# Design review of a minibinder against GlpE

The starting design was a helical minibinder of 94 residues, modeled against a largely helical surface of the bacterial thiosulfate sulfurtransferase GlpE.

Target sequence: MTVKPMHYKCIHVQEAQELLNDPGTVIVDIRDKVSFQAGNIPNSINLSNEDIVDFLDSTDRKAPLLIYCYHGINSKDAAEYFVNNGFHTVFSLDGGYSEFSQQKL

Starting binder sequence: NEEEMDREIDIDEILTEEFQEELKRRMRELGEDEIAENLDKVFDTALRARPRTYRQLRSLIRMRLGNLMPDISPEQADKVLAVVSEQVRRKAAQ

This is the structural model for those sequences.
Amino acid sequence: MTVKPMHYKCIHVQEAQELLNDPGTVIVDIRDKVSFQAGNIPNSINLSNEDIVDFLDSTDRKAPLLIYCYHGINSKDAAEYFVNNGFHTVFSLDGGYSEFSQQKL
Amino acid sequence: NEEEMDREIDIDEILTEEFQEELKRRMRELGEDEIAENLDKVFDTALRARPRTYRQLRSLIRMRLGNLMPDISPEQADKVLAVVSEQVRRKAAQ
């Protein structure tokens, strides 16, 4: 029952398409503000806003959470953190924004 | 190593006022003045977010440092994490 909070899943951009297109998915960009402003995944929230506590307080734990950074490495640590904060369904985007931005429109 | 990563922590016992000043001082001694200037924000985040394991504290620190200092290198972040790891081990020995 409670084992899932310790696990997140890694997915590549091709596998993530349904999540990325689902308006119920909370998409979190953990990159710096400058990188986020230069280009980001549509509808994503940049967590480089100062207040992680407000994010935790305002976000439905049952909503799927997709976390990305630039290359898909640092987002794994963040994904683990959110699992331990009660998010039920957490994904880390392998390849990060780098791979996402290479995909064609 | 994995046992230390999954070690349970009490963030109030880790981030004492004494330790916060120690970490800032050690970063300045290493020439990392910009890190030292940002550490109060990192501490505030960690104390409010209440990480429960060393793994979670480590990932939070890395995430916040990257947010605050976009050009930070893994080697620079490792300097912070090494001192934090020392503190976690100290408190586990008590």
């Amino acid at each position: 029952m409670t084992v899932k909070p310790m696990h997140y899943k890694c997915i590549h951009v091709q596998e993530a398409q349904e999540l990325l297109n689902d308006p119920g998915t909370v998409i979190v960009d953990i990159r710096d503000k400058v990188s986020f402003q230069a280009g980001n995944i549509p509808n994503s929230i940049n967590l480089s806003n100062e207040d992680i506590v407000d994010f935790l307080d305002s976000t439905d734990r049952k909503a799927p959470l997709l976390i990305y950074c630039y290359h898909g490495i640092n987002s794994k640590d963040a994904a683990e953190y959110f699992v331990n904060n009660g998010f039920h369904t957490v994904f880390s985007l392998d390849g990060g924004y780098s791979e996402f931005s290479q995909q064609k429109l | 190593n994995e046992e230390e990563m999954d070690r349970e922590i009490d963030i109030d016992e880790i981030l004492t006022e004494e330790f916060q000043e120690e970490l800032k001082r050690r970063m300045r001694e290493l020439g990392e003045d910009e890190i030292a200037e940002n550490l109060d924000k990192v501490f505030d985040t960690a104390l409010r977010a209440r990480p429960r394991t060393y793994r979670q504290l480590r990932s939070l620190i890395r995430m916040r440092l990257g947010n605050l200092m976009p050009d930070i290198s893994p080697e620079q972040a490792d300097k912070v994490l090494a001192v934090v790891s020392e503190q976690v081990r100290r408190k586990a020995a008590q």

The binder sat mainly on its helix 4, where Gln56, Leu60 and Met63 rested against target Asn84, Tyr81 and Ala78, respectively. From helix 3, binder Arg48 formed a salt bridge with target Asp51. All structures and effects on binding described here were computed, and none was tested by experiment. Each step made one binder mutation in the current lead, initially the starting design, and was judged against that lead.

1. Leu60→Pro was predicted to impair binding. Leucine had rested against target Tyr81 from helix 4, and the variant could not be placed reliably on GlpE. Proline lacks the backbone NH that a helix needs, so it probably disturbed the helix as well as removing a hydrophobic contact.

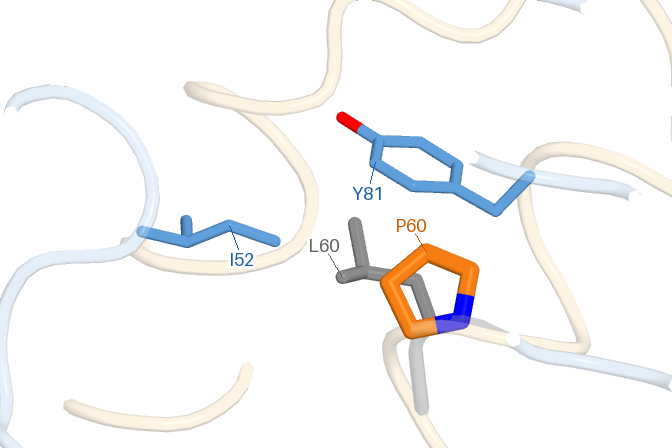
Leu60→Pro near target Ile52 and Tyr81, with the variant laid onto the earlier pose (old side chain gray, new one orange, target residues blue). Each close-up shows one of several predicted models, with close polar atoms joined by dashes; the discussion ignores those that don't recur across predictions.

2. Ala49→Gly was expected to give a weaker binder. This helix 3 alanine had only grazed target Ile52, Val53 and Tyr81, yet glycine left the binding mode uncertain. Loss of the methyl group or a more flexible helix may have been responsible.

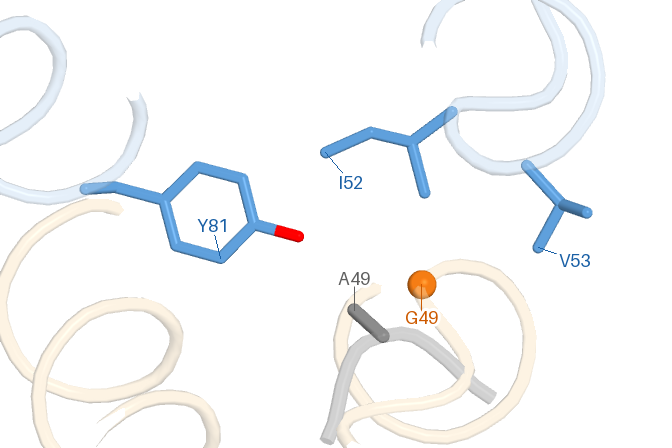
Ala49→Gly beside target Ile52, Val53 and Tyr81.

3. Arg48→Ile was predicted to be deleterious. Arginine had paired with target Asp51, and the variant yielded no dependable model of the complex. Isoleucine cannot form a salt bridge, which suggested that the charge pair helped to position this version of the binder.

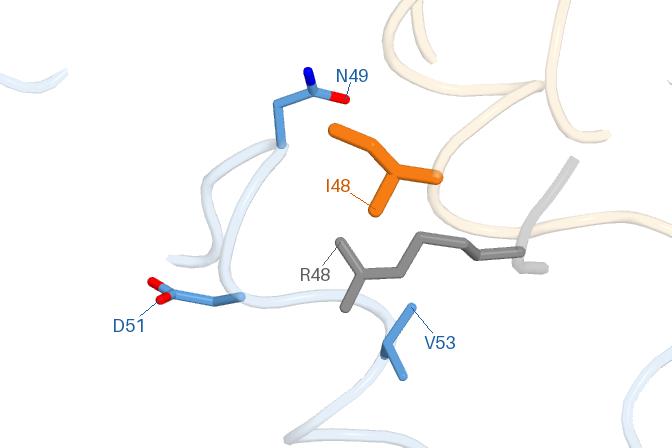
Arg48→Ile with target Asn49, Asp51 and Val53.

4. With Asn67→Tyr, the design was expected to be a weaker binder. The helix 4 asparagine had lightly touched target Ile30, Arg31, Asp32 and Ser48. The aromatic ring may have been too bulky for that space, although the variant's placement was too uncertain to show this.

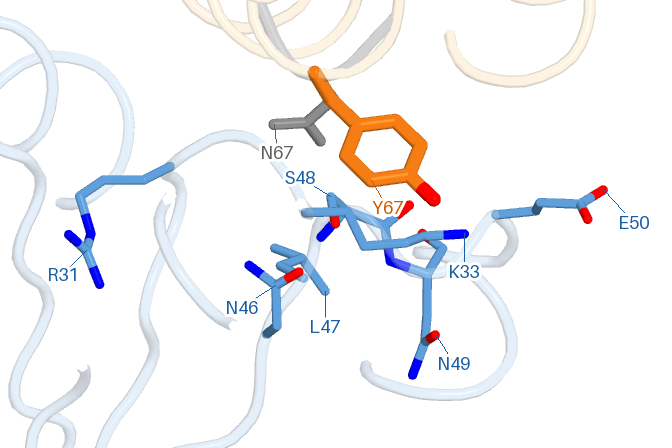
Asn67→Tyr, laid onto the earlier pose, among target residues including Arg31, Leu47, Ser48 and Asn49.

5. Ala49→Leu was predicted to impair binding. Alanine had sat just within reach of target Ile52, Val53 and Tyr81, whereas the leucine variant had no well-defined position on GlpE. These neighbors would suit leucine chemically, so its size was the likelier problem. The starting design remained the current lead.

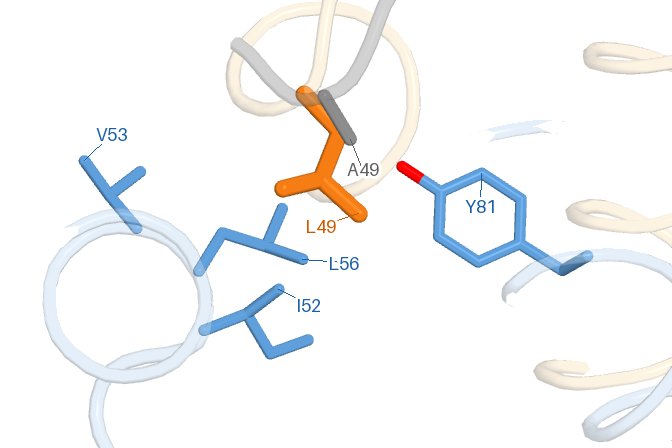
Ala49→Leu facing target Ile52, Val53, Leu56 and Tyr81.

6. Ala77→Lys was predicted to improve binding greatly, and the variant became the current lead. Alanine in helix 5 had made no lasting contact, but lysine formed a salt bridge with target Asp77 and a hydrogen bond to target Asn74. Elsewhere, the backbone of binder Arg55 gained a hydrogen bond to target Asn84. The long, positively charged side chain apparently anchored helix 5 to polar groups beyond alanine's reach.

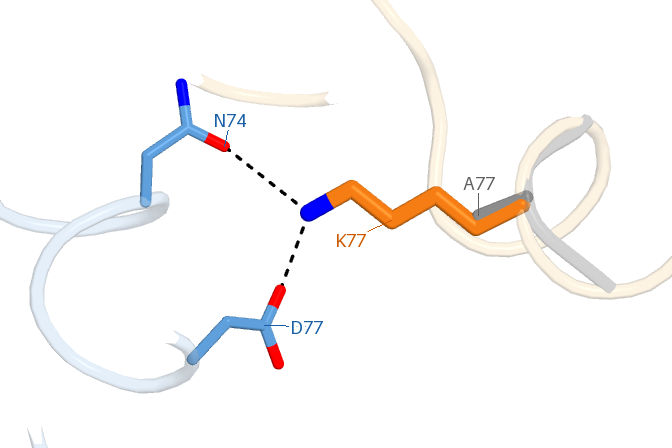
Ala77→Lys with target Asn74 and Asp77, the old binder laid onto the new pose.

7. Asn67→Ile was predicted to be beneficial and was carried forward alongside Lys77. In the current lead, asparagine had only brushed target Ile30, while isoleucine settled against both Ile30 and Ser48. Binder Met63 also gained contact with target Phe82, and binder Arg64 with target Ile52. A medium-sized aliphatic side chain seemed to suit this partly nonpolar spot better than an amide or the larger tyrosine.

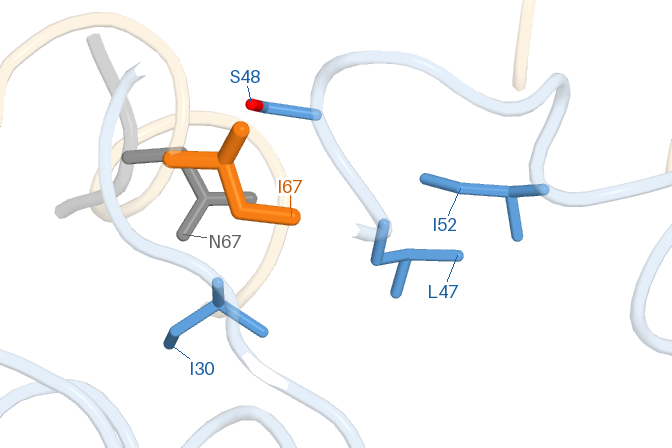
Asn67→Ile beside target Ile30, Leu47, Ser48 and Ile52.

8. The Ala49→Met variant was expected to be a weaker binder. Alanine had skimmed target Val53 and Tyr81, and methionine pressed against target Val53 and Leu56. However, binder Arg48 traded its salt bridge for contact with target Val53, binder Arg64 moved from target Ile52 to hydrogen-bond with target Asn49, and binder Met63 lost target Phe82. The added bulk probably shifted the surrounding interface at a cost that outweighed the new contacts.

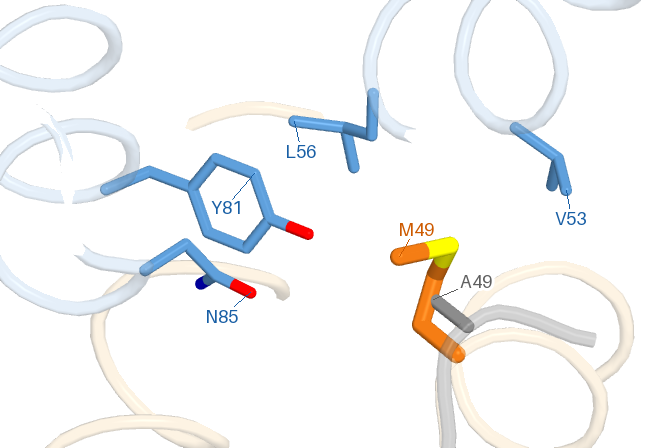
Ala49→Met with target Val53, Leu56, Tyr81 and Asn85.

9. Lys77→Arg was predicted to be deleterious. Arginine kept the salt bridge with target Asp77 but lost the hydrogen bond to target Asn74, which bonded to the backbone of binder Gly66 instead. Binder Ile67 also lost its packing against target Ser48. Charge alone thus appeared insufficient, and lysine's compact amino group may have fitted between the two partners better than a broad guanidinium group.

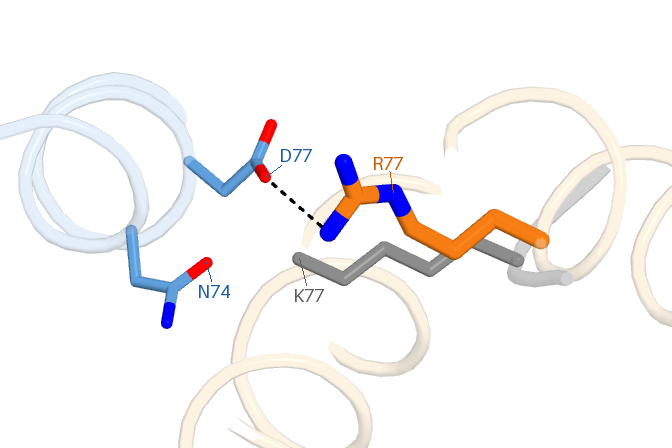
Lys77→Arg near target Asn74 and Asp77.

10. Ser59→Val was predicted to impair binding severely. Both side chains lay against target Glu80 and Tyr81 from helix 4, but only serine hydrogen-bonded to target Asn84. Packing was also lost between binder Gln56 and target Asn84, and between binder Met63 and target Phe82. The missing hydroxyl was a likely cause, perhaps compounded by valine's branched shape in a tight space.

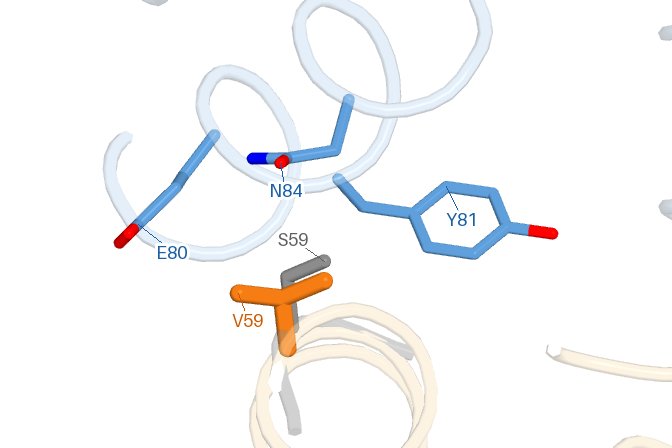
Ser59→Val against target Glu80, Tyr81 and Asn84.

11. Lys77→Thr was expected to give a much weaker binder. Threonine lost both links to target Asn74 and Asp77, while binder Met63 and Arg64 came away from target Phe82 and Ile52, respectively. A new backbone hydrogen bond from binder Gly66 to target Asn74 did not compensate. Like alanine, threonine presumably lacked both the length and the charge for this site.

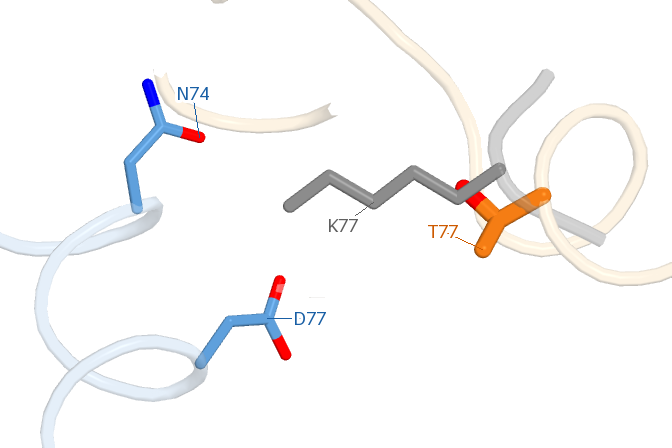
Lys77→Thr opposite target Asn74 and Asp77.

12. Ile67→Val was predicted to be deleterious. Shorter by one carbon, valine scarcely reached target Ile30 and Ser48, where isoleucine had packed. The contacts of binder Met63 with target Phe82 and of binder Arg64 with target Ile52, which had arrived with isoleucine, also disappeared. This suggested that the side chain had to fill the space as well as be nonpolar.

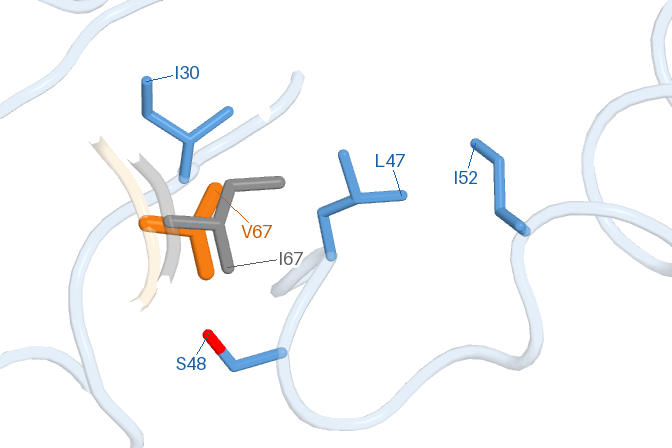
Ile67→Val with target Ile30, Leu47, Ser48 and Ile52.

13. Ala82→Lys was predicted to be neutral and was not retained. Neither residue made a persistent contact with GlpE from this part of helix 5. The benefit of lysine at binder position 77 therefore seemed to come from its particular partners rather than from extra positive charge in general.

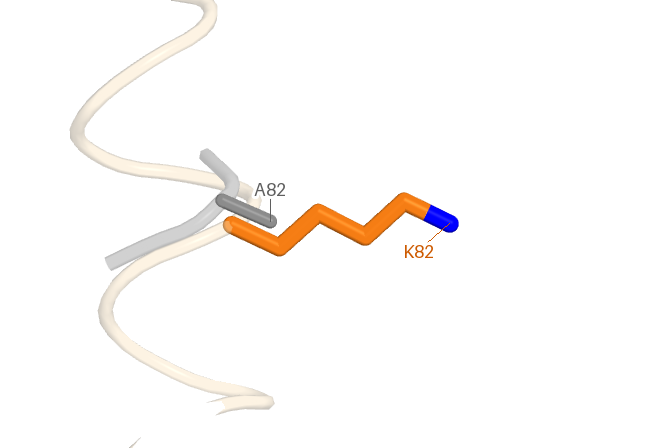
Ala82→Lys, with no target residue close enough to be drawn.

14. With Arg55→Phe, a weaker binder was expected. Both residues lay against target Asn84 from helix 4 and hydrogen-bonded to it through the binder backbone. The contacts did not explain the difference, and arginine was kept.

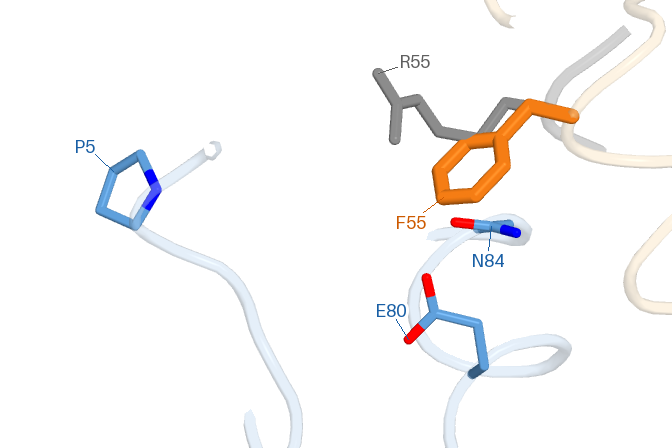
Arg55→Phe near target Pro5, Glu80 and Asn84.

15. Arg64→Leu was predicted to improve binding and joined Lys77 and Ile67 in the current lead. Arginine had leaned on target Ile52 from helix 4, whereas leucine lay against target Asn49. Binder Thr45 gained a hydrogen bond to the backbone of that asparagine, and binder Arg48 lost its salt bridge with target Asp51. The shorter, uncharged side chain may have let helix 3 settle differently, in an arrangement worth more than the lost charge pair.

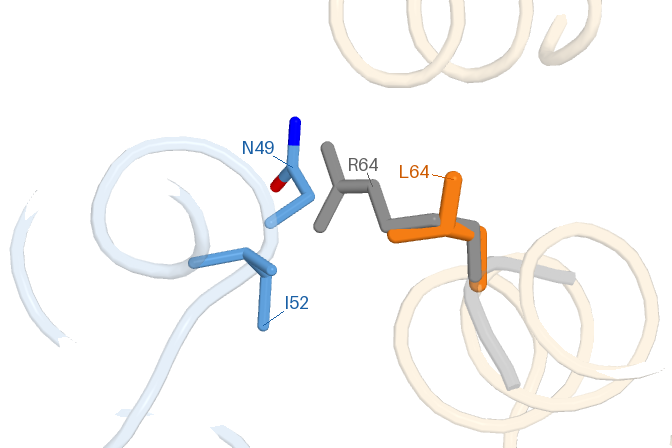
Arg64→Leu beside target Asn49 and Ile52.

16. Lys41→Met was predicted to leave binding about the same, and the current lead was unchanged. Either side chain made only glancing contact with target Asn49 from helix 3. The hydrogen bond from binder Thr45 to the target backbone disappeared without evident cost, so that bond alone was unlikely to explain the gain in step 15.

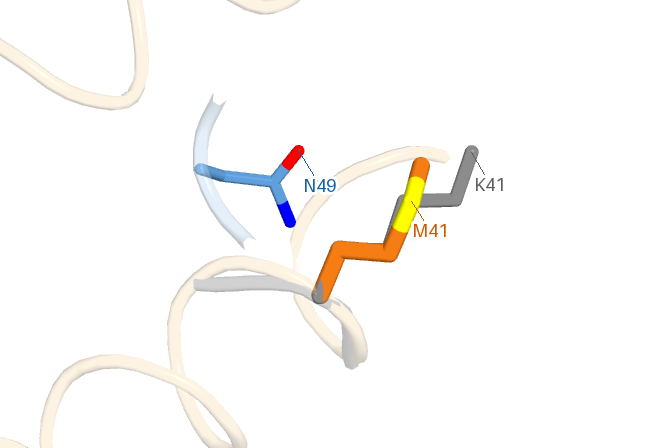
Lys41→Met near target Asn49.

The best design of the series carried Arg64→Leu + Asn67→Ile + Ala77→Lys. It was expected to be a much stronger binder than the starting design, and its interface was modeled with confidence.

Final binder sequence: NEEEMDREIDIDEILTEEFQEELKRRMRELGEDEIAENLDKVFDTALRARPRTYRQLRSLIRMLLGILMPDISPEQKDKVLAVVSEQVRRKAAQ

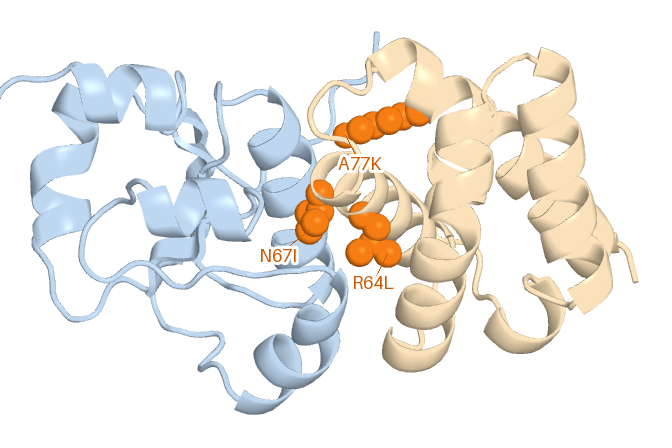
The final complex, with GlpE pale blue, the binder pale orange and the side chains of Arg64→Leu + Asn67→Ile + Ala77→Lys as orange spheres.

The predictions favored a binder whose helix 4 carried most of the interface through a row of nonpolar side chains. In the final model, binder Leu60 met target Tyr81, and binder Met63 lay among target Ile52, Ala78, Tyr81 and Phe82. Binder Leu64 and Leu68 rested on target Asn49, and binder Ile67 on target Ile30. Leucine was preferred to arginine at position 64, and isoleucine was the best fit tried at 67.

Polar contacts bordered this row. The largest predicted effects favored lysine at binder position 77, reaching target Asn74 and Asp77 together, and serine at 59, hydrogen-bonded to target Asn84. Binder Arg55 and Gln56 also engaged that asparagine. Binder Arg62 paired with target Asp77, binder Pro70 met target Tyr70 and Asn74, and binder Thr45 met target Asn49 and Ile52, although these three binder positions were never varied.

The models favored keeping alanine at binder position 49, where both smaller and larger replacements were predicted to be deleterious. They disfavored proline at 60, valine at 59, phenylalanine at 55, tyrosine or valine at 67, and arginine or a short side chain at 77. Isoleucine at 48 was disfavored in the starting design, although the best design kept Arg48 without its salt bridge. Binder positions 41 and 82, at or beyond the edge of the interface, were indifferent to the mutations tried.